The target is a glycine cleavage system transcriptional repressor from Halieaceae, or possibly one domain of it. Its site combines hydrophobic and acidic strand residues with a neighbouring helix and loops.

Target sequence: MQKAIVVSFIAEDRPGIVERLAAVVAEHGGNWEDARLSQLGGKFAGLALVNLPIAAEAALRDAIAGLAEEAIDCTVTDAGEMPAQQGELLTLALVGPDRPGIIHEVTRALRGAGLNLSRLESTVKSAPMSAEPLFHATLEARAPAATDRTTLEQELDRIAEAMGLEIDLLQRD

Starting nanobody (VHH): QVQLQESGGGLVQPGGSLRLSCAASGTSRSIGMMGWYRQAPGKERELVASINRYDDIKYAESVEGRFTISRDNVKNTLYLQMNSLKPEDTAMYYCRDYLYDSWGQGTQVTVSS

Computed backbone of the complex, before any changes:
């Protein structure tokens, strides 16, 4: 009898974090499946989906919790059902002067339109001589068939004008 | 997902003028935040001029008063008018679209007596 768990973790960025977590998973009969991991801000962090025998679950959870003694902070949750991803995949690209609230306003608009955000990447870059930091982001979200694209585009335009941003809403990729 | 093609570079005498063009294609959206950069041999690529979606413009100190950035949204083309050229302006000039973080291949400007 198999089940799936989601392991989230964070640690100071250093060699061997993934190897250590993967070893614990393997030692308890777990199978490391999907993962989303990233180095950011001096840390290494992410999510891994692990499939394992139910009989091994308690021991694996204990071993994962024990990684805290190695400064790897982990949380384990049961995996939810795998709902089919519904709707069209939309991509937003945005750029503008770095300022507080950009992600909040944009994601609020997406939520109000019923979109389900699935990926977000952002960065702040400084260019020589320009002096002004730029915030750049790419977001991916699923849009239900009933999504009112016109209202969403109008709200995104309002945000862009208010915050000095350029926002492009793409159908794909 | 925008393609940029620079043109208009060449060899010119000090004090001369050139107009660089950067044609954008591969998108139906009008170009927005754009910039011109240059890179001289042995130096880092540096910003020369930028323009945002609202026509706010910035220039490097070394070119202010001599260079003018502009855009034509009908032709989807960015321009750099370069007047009173100096040997120090010799470089490969690149166009950049900030939204897509795309660069052109560059056009060479050489100012030589």
């Amino acid at each position: 009898m198999q089940k799936a768990i989601v392991v989230s973790f964070i640690a100071e960025d250093r060699p061997g974090i993934v190897e250590r977590l993967a070893a614990v998973v393997a030692e308890h009969g777990g199978n490391w499946e999907d993962a989303r991991l990233s180095q950011l801000g001096g840390k290494f962090a992410g999510l891994a989906l692990v499939n394992l025998p139910i009989a091994a679950e308690a021991a694996l959870r204990d071993a994962i919790a024990g990684l805290a003694e190695e400064a790897i902070d982990c949380t384990v949750t049961d995996a939810g059902e795998m709902p089919a991803q519904q709707g069209e995949l939309l991509t937003l690209a945005l750029v503008g002067p770095d300022r507080p609230g950009i992600i909040h306003e944009v994601t609020r608009a997406l939520r109000g339109a019923g979109l389900n955000l699935s990926r977000l990447e952002s960065t702040v870059k400084s260019a020589p001589m320009s002096a002004e930091p730029l915030f750049h982001a790419t977001l991916e979200a699923r849009a239900p068939a009933a999504t009112d694209r016109t209202t969403l585009e109008q709200e995104l335009d309002r945000i862009a004008e208010a915050m000095g941003l350029e926002i492009d809403l793409l159908q794909r990729d | 997902q925008v393609q940029l093609q620079e043109s208009g570079g060449g060899l010119v005498q000090p004090g001369g003028s050139l107009r660089l063009s950067c044609a954008a294609s591969g998108t139906s959206r009008s170009i927005g935040m754009m910039g011109w950069y240059r890179q001289a041999p042995g130096k880092e690529r540096e910003l020369v001029a930028s323009i945002n979606r609202y026509d706010d413009i910035k220039y490097a100190e070394s070119v202010e008063g001599r260079f003018t950035i502009s855009r034509d949204n009908v032709k989807n083309t960015l321009y750099l008018q370069m007047n009173s050229l100096k040997p120090e302006d010799t470089a490969m000039y690149y166009c950049r679209d900030y939204l897509y973080d795309s660069w052109g291949q560059g056009t060479q400007v050489t100012v030589s007596s």

Every structure and every effect on binding described here is computed rather than measured. Numbering is sequential along each chain, without an antibody scheme.

At the start, binder Met33 in CDR1 and Tyr98 and Leu99 in CDR3 cover a hydrophobic patch around target Val95 and Leu134. Binder Arg29, Lys58 and Asp101 form salt bridges with target Asp168, Glu132 and Lys125, respectively.

## Variant 1: Tyr98Asp

With Tyr98Asp engineered into CDR3, the target is predicted to find the binder a looser partner. The tyrosine lies against target Val95 and Leu134, whereas the aspartate variant cannot be placed reliably. A short, charged side chain probably makes a poor cover for this nonpolar surface. The starting design remains the running best.

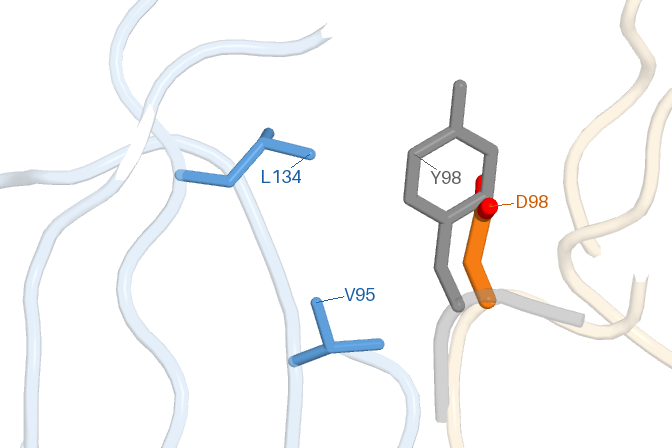
Tyr98Asp, with the old side chain in gray, the new one in orange, and target Val95 and Leu134 in blue. These views use one predicted model apiece and draw its polar contacts as dashes; the text follows the consensus of the predictions, so the two can differ.

## Variant 2: Asp101Glu

Summary for Asp101Glu in CDR3: a predicted improvement. Glutamate keeps the salt bridge to target Lys125 and also rests against His136, plausibly because its extra methylene extends its reach. Elsewhere, binder Lys58 and Tyr100 gain packing while Tyr98 and Leu99 lose some. The swap is carried forward.

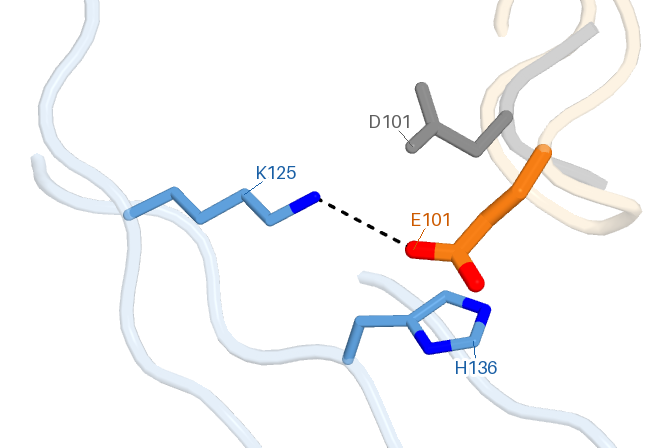
Asp101Glu beside target Lys125 and His136.

## Variant 3: Tyr54Gly and Asp56Glu

With Tyr54Gly and Asp56Glu assessed together in CDR2, the binder is predicted to outperform the running best. Tyr54 leans on target Gly164, while glycine only grazes that region. Asp56 has no lasting partner, but glutamate forms a salt bridge with target Arg99.

The binder also shifts, and its Met33 gains contact with target Val95, Gly96 and Pro97. Less bulk may allow closer seating, and the new charge pair may steady it, but their contributions cannot be separated. Both swaps join the running best.

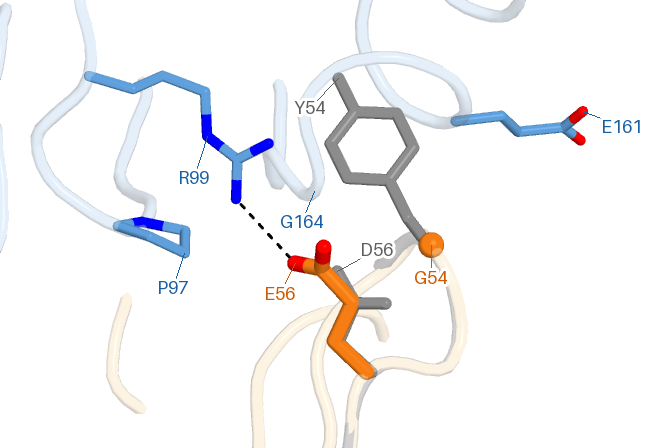
Tyr54Gly and Asp56Glu near target Pro97, Arg99, Glu161 and Gly164, with the old binder overlaid on the new pose.

## Variant 4: Ser30Phe

The computed outcome of Ser30Phe in CDR1 is a loss in target engagement. Serine and phenylalanine both merely brush target Glu166, so the ring finds no new surface to cover. The contacts do not explain the decline. Ser30 stays.

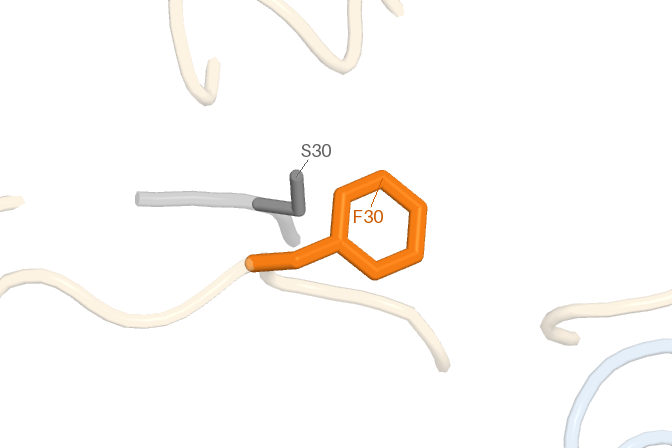
Ser30Phe, with no target residue near enough to draw.

## Variant 5: Thr27Ser and Gly54Ile

Adding Thr27Ser in CDR1 and Gly54Ile in CDR2 is expected to weaken binding. Position 27 stays at the fringe of target Asp168. Isoleucine meets target Glu161, but binder Met33 loses target Gly96 and Pro97, and binder Asn52 loses Gly164. Renewed bulk at 54 may prop these neighbours away, although neither swap is tested alone. Both are dropped.

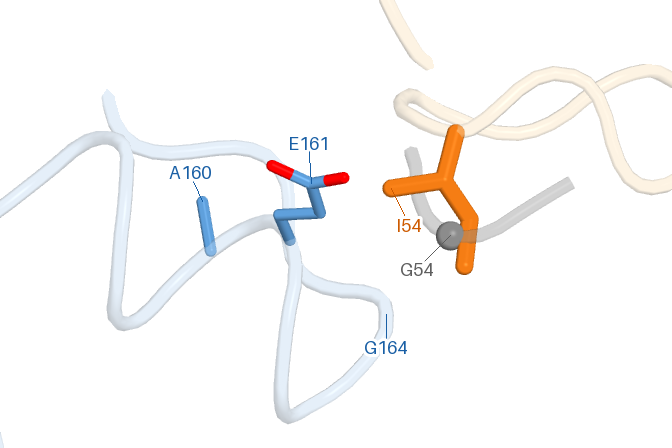
Gly54Ile beside target Ala160, Glu161 and Gly164.

## Variant 6: Gly32Ala and Glu101Leu

In models of the complex, the variant with Gly32Ala and Glu101Leu binds far less favorably than the running best. Beforehand, Gly32 in CDR1 sits lightly against target Glu166, and Glu101 engages Lys125 and His136. Afterwards, no dependable arrangement emerges. Leucine cannot form the salt bridge, and alanine may crowd or strain CDR1, so either could be responsible. Neither is kept.

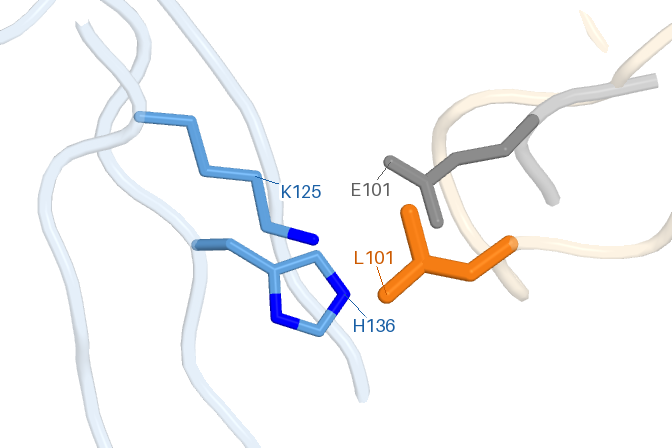
Glu101Leu with target Lys125 and His136.

## Variant 7: Arg53Tyr

If Arg53Tyr is built into CDR2, the binder is predicted to become a looser partner. Arginine forms salt bridges with Asp157 and Glu161 on the target helix. Tyrosine retains packing against target Ala160, Glu161 and Leu165 but loses those bridges, and binder Met33 and Asn52 also give up contacts. This acidic helix appears to prefer a positive charge, and Arg53 stays.

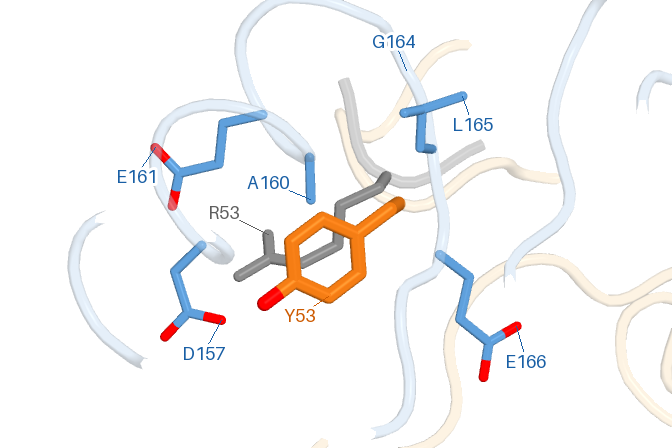
Arg53Tyr among target Asp157, Ala160, Glu161, Gly164, Leu165 and Glu166.

## Variant 8: Leu99Val

Summary for Leu99Val in CDR3: a large predicted setback. Leucine nestles against target Ala93, Leu94, Val95 and Glu166; with valine, the binder's placement is uncertain. Valine is also hydrophobic, but it is shorter and branches nearer the backbone, so it probably cannot fill the same space. Leu99 is retained.

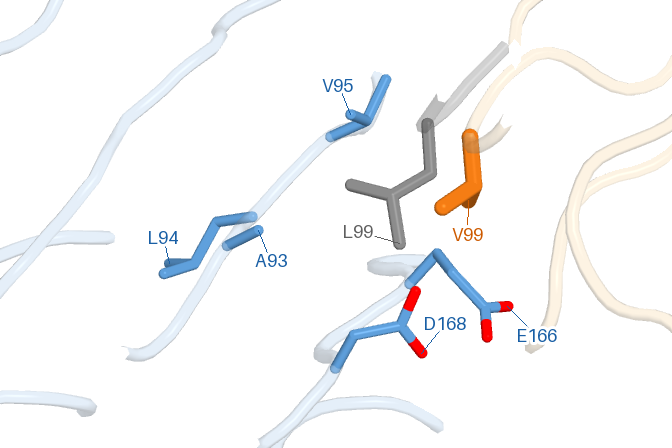
Leu99Val with target Ala93, Leu94, Val95, Glu166 and Asp168.

## Variant 9: Tyr98Phe

Assessed with Tyr98Phe, the modelled binder falls far short of the running best. Tyrosine contacts target Val95, Pro128 and Leu134, while phenylalanine keeps only Leu134. Binder Tyr37, Asn52 and Arg53 also lose packing, and new polar contacts from Arg29 and Arg53 do not compensate. The hydroxyl may help position the ring, though no hydrogen bond from it to the target is seen. The swap is discarded.

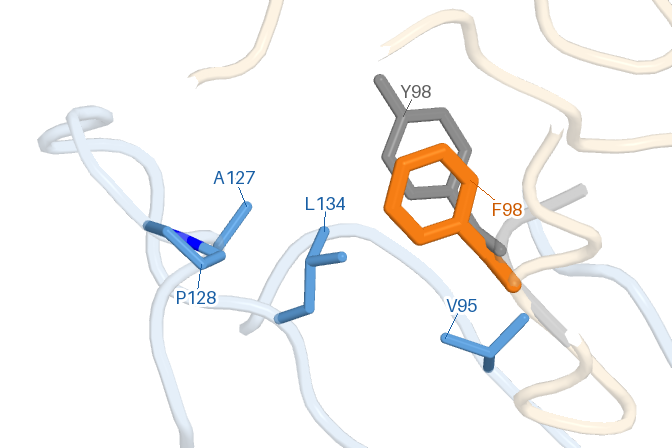
Tyr98Phe beside target Val95, Ala127, Pro128 and Leu134.

## Variant 10: Tyr98Trp and Tyr100Val

For Tyr98Trp with Tyr100Val in CDR3, the predicted outcome is a large loss of engagement. In the running best, Tyr98 covers the hydrophobic patch and Tyr100 hydrogen-bonds to target Asp168. The variant yields no trustworthy complex. Tryptophan may be too bulky, and valine's side chain cannot make that bond, but the effects are not isolated. Both tyrosines stay.

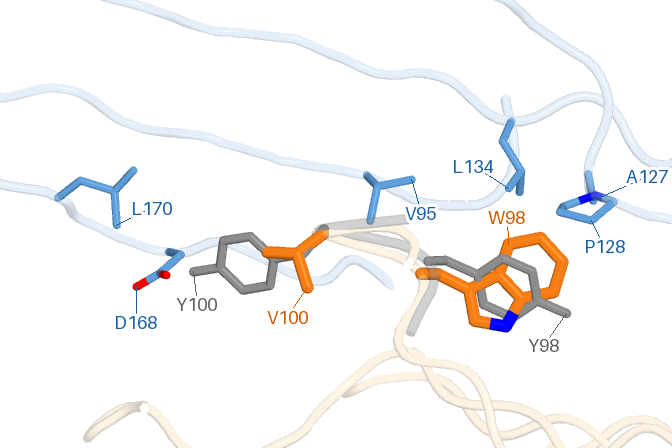
Tyr98Trp and Tyr100Val with target Val95, Ala127, Pro128, Leu134, Asp168 and Leu170.

## Variant 11: Ser30Ala and Lys58Tyr

Adding Ser30Ala in CDR1 and Lys58Tyr in CDR2 is predicted to make binding weaker. Alanine loses serine's faint contact with target Glu166. Tyrosine gives up lysine's salt bridge to target Glu132 and only skims Met129.

The binder shifts, gaining some hydrogen bonds but reducing Met33 packing and bringing its Arg96 near the similarly charged target Lys125. The lost charge pair is a plausible cause, though not tested alone. Neither swap is carried forward.

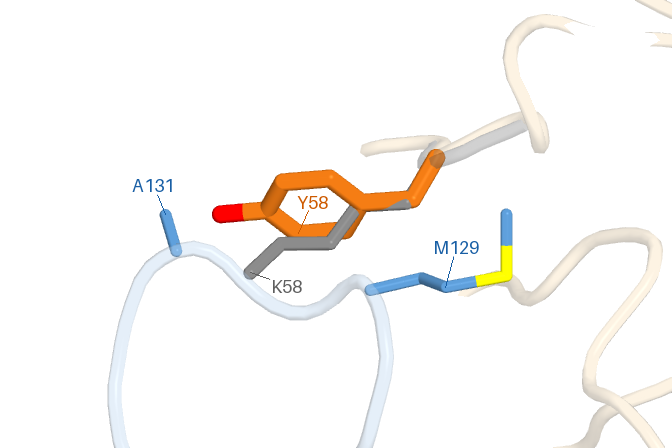
Lys58Tyr near target Met129 and Ala131, with the old binder superposed on the new pose.

## Variant 12: Ile31Asn

In the modelled complex, the CDR1 variant Ile31Asn binds much less favorably than the running best. Isoleucine has only marginal contact with target Glu166, yet asparagine leaves the binder without a reliable placement. Target contacts do not account for this; the hydrophobic side chain may support the loop's own shape. Ile31 stays.

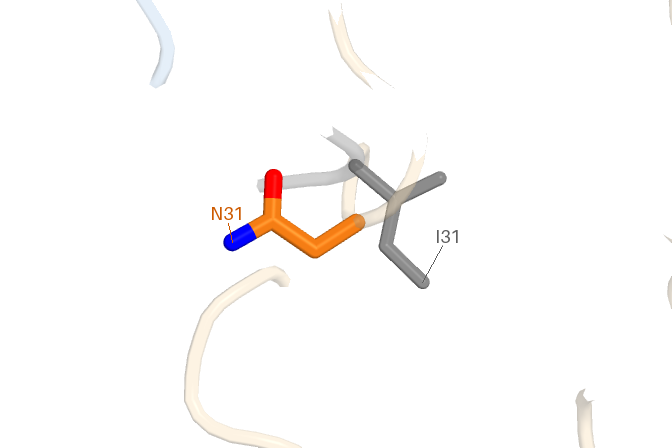
Ile31Asn, with no target residue close enough to show.

## Variant 13: Asn52Phe

With Asn52Phe in CDR2, the target is expected to hold the binder more loosely. Asparagine sits against target Gly164, whereas phenylalanine reaches Pro97, Glu132 and Leu134. Binder Met33 meanwhile loses Pro97 and Leu134, suggesting that the ring competes for surface already well covered. The running best is unchanged.

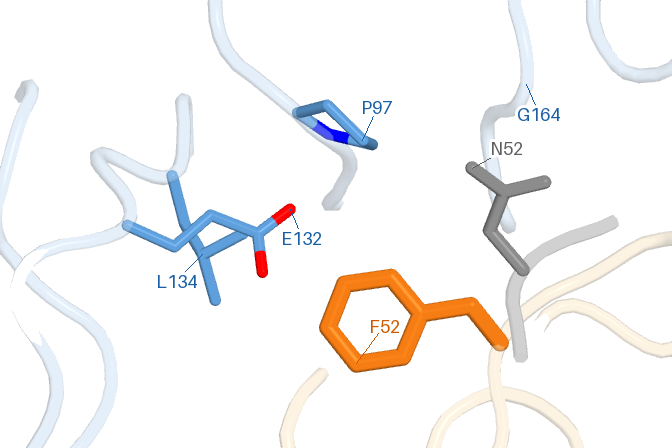
Asn52Phe among target Pro97, Glu132, Leu134 and Gly164.

## Variant 14: Leu99Lys

Summary for Leu99Lys: a major computed setback. Leucine's fit against target Ala93, Leu94, Val95 and Glu166 gives way to an ill-defined complex. Despite the acids nearby, lysine would probably have to bury its charge against a largely nonpolar strand. The swap is dropped.

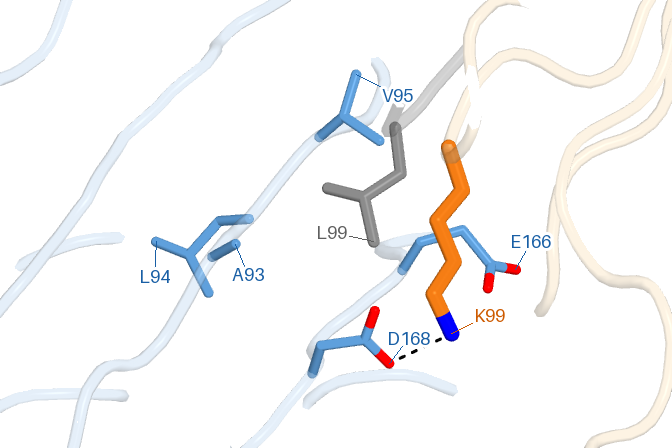
Leu99Lys beside target Ala93, Leu94, Val95, Glu166 and Asp168.

## Variant 15: Thr27Lys

Assessed with Thr27Lys in CDR1, the binder is predicted to outperform the running best by a wide margin. Threonine hardly reaches target Asp168, while lysine forms a salt bridge with Glu166. Binder Ser28 gains hydrogen bonds to target Asp168 and the Leu169 backbone, and binder Arg29 regains one to the Ile167 backbone. The long, positive side chain seems to draw CDR1 onto this acidic strand. The swap is kept.

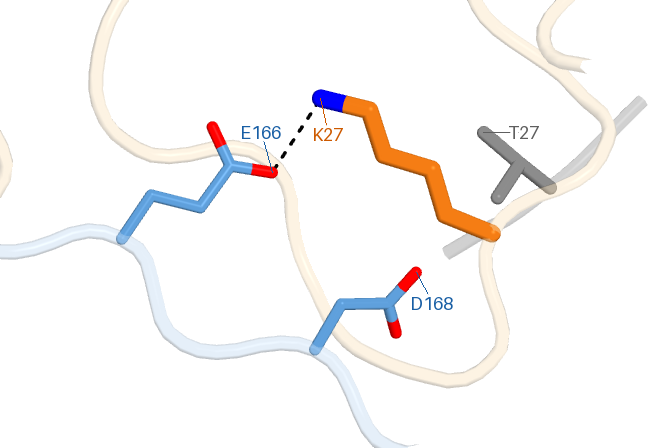
Thr27Lys with target Glu166 and Asp168.

## Variant 16: Met33Ala and Leu99Tyr

The modelled outcome of Met33Ala with Leu99Tyr is a severe loss of engagement. Met33 spans target Val95, Gly96, Pro97 and Leu134, and Leu99 covers the adjoining surface. With both replaced, the binder has no credible placement. Alanine may leave a cavity and tyrosine may overfill leucine's space, but neither can be singled out. Both are discarded.

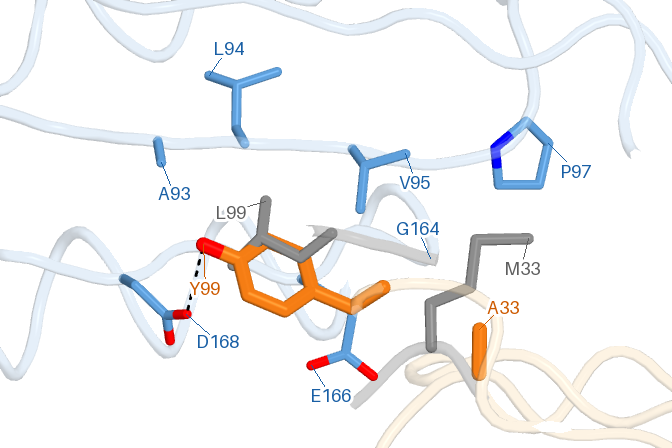
Leu99Tyr and Met33Ala with target Ala93, Leu94, Val95, Pro97, Gly164, Glu166 and Asp168.

## The resulting design

The overall best is variant 15, carrying Thr27Lys, Tyr54Gly, Asp56Glu and Asp101Glu. Its interface is modelled with confidence, and its predicted binding is far better than the starting design's.

Final sequence: QVQLQESGGGLVQPGGSLRLSCAASGKSRSIGMMGWYRQAPGKERELVASINRGDEIKYAESVEGRFTISRDNVKNTLYLQMNSLKPEDTAMYYCRDYLYESWGQGTQVTVSS

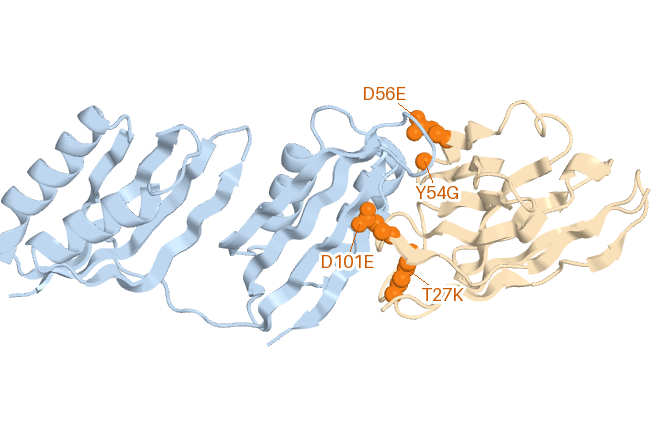
The whole final complex, with the target pale blue, the binder pale orange, and side chains that differ from the start as orange spheres.

## What this target wants

The predictions favor a closely fitted centre of binder Met33, Tyr98 and Leu99 over the target patch around Val95 and Leu134. Charges at 98 or 99 fare poorly, as do the conservative Tyr98Phe and Leu99Val.

Around that centre, they favor long side chains of complementary charge. Binder Lys27, Arg29, Arg53 and Lys58 face the target's acids, while Glu56 and Glu101 meet target Arg99 and Lys125. Binder Ser28 and Tyr100 add hydrogen bonds to target Asp168.

The models also favor keeping hydrophobic Ile31 and, on evidence from paired swaps only, glycine at 54. They argue against phenylalanine at 30 or 52, and against trading a salt bridge for uncharged bulk.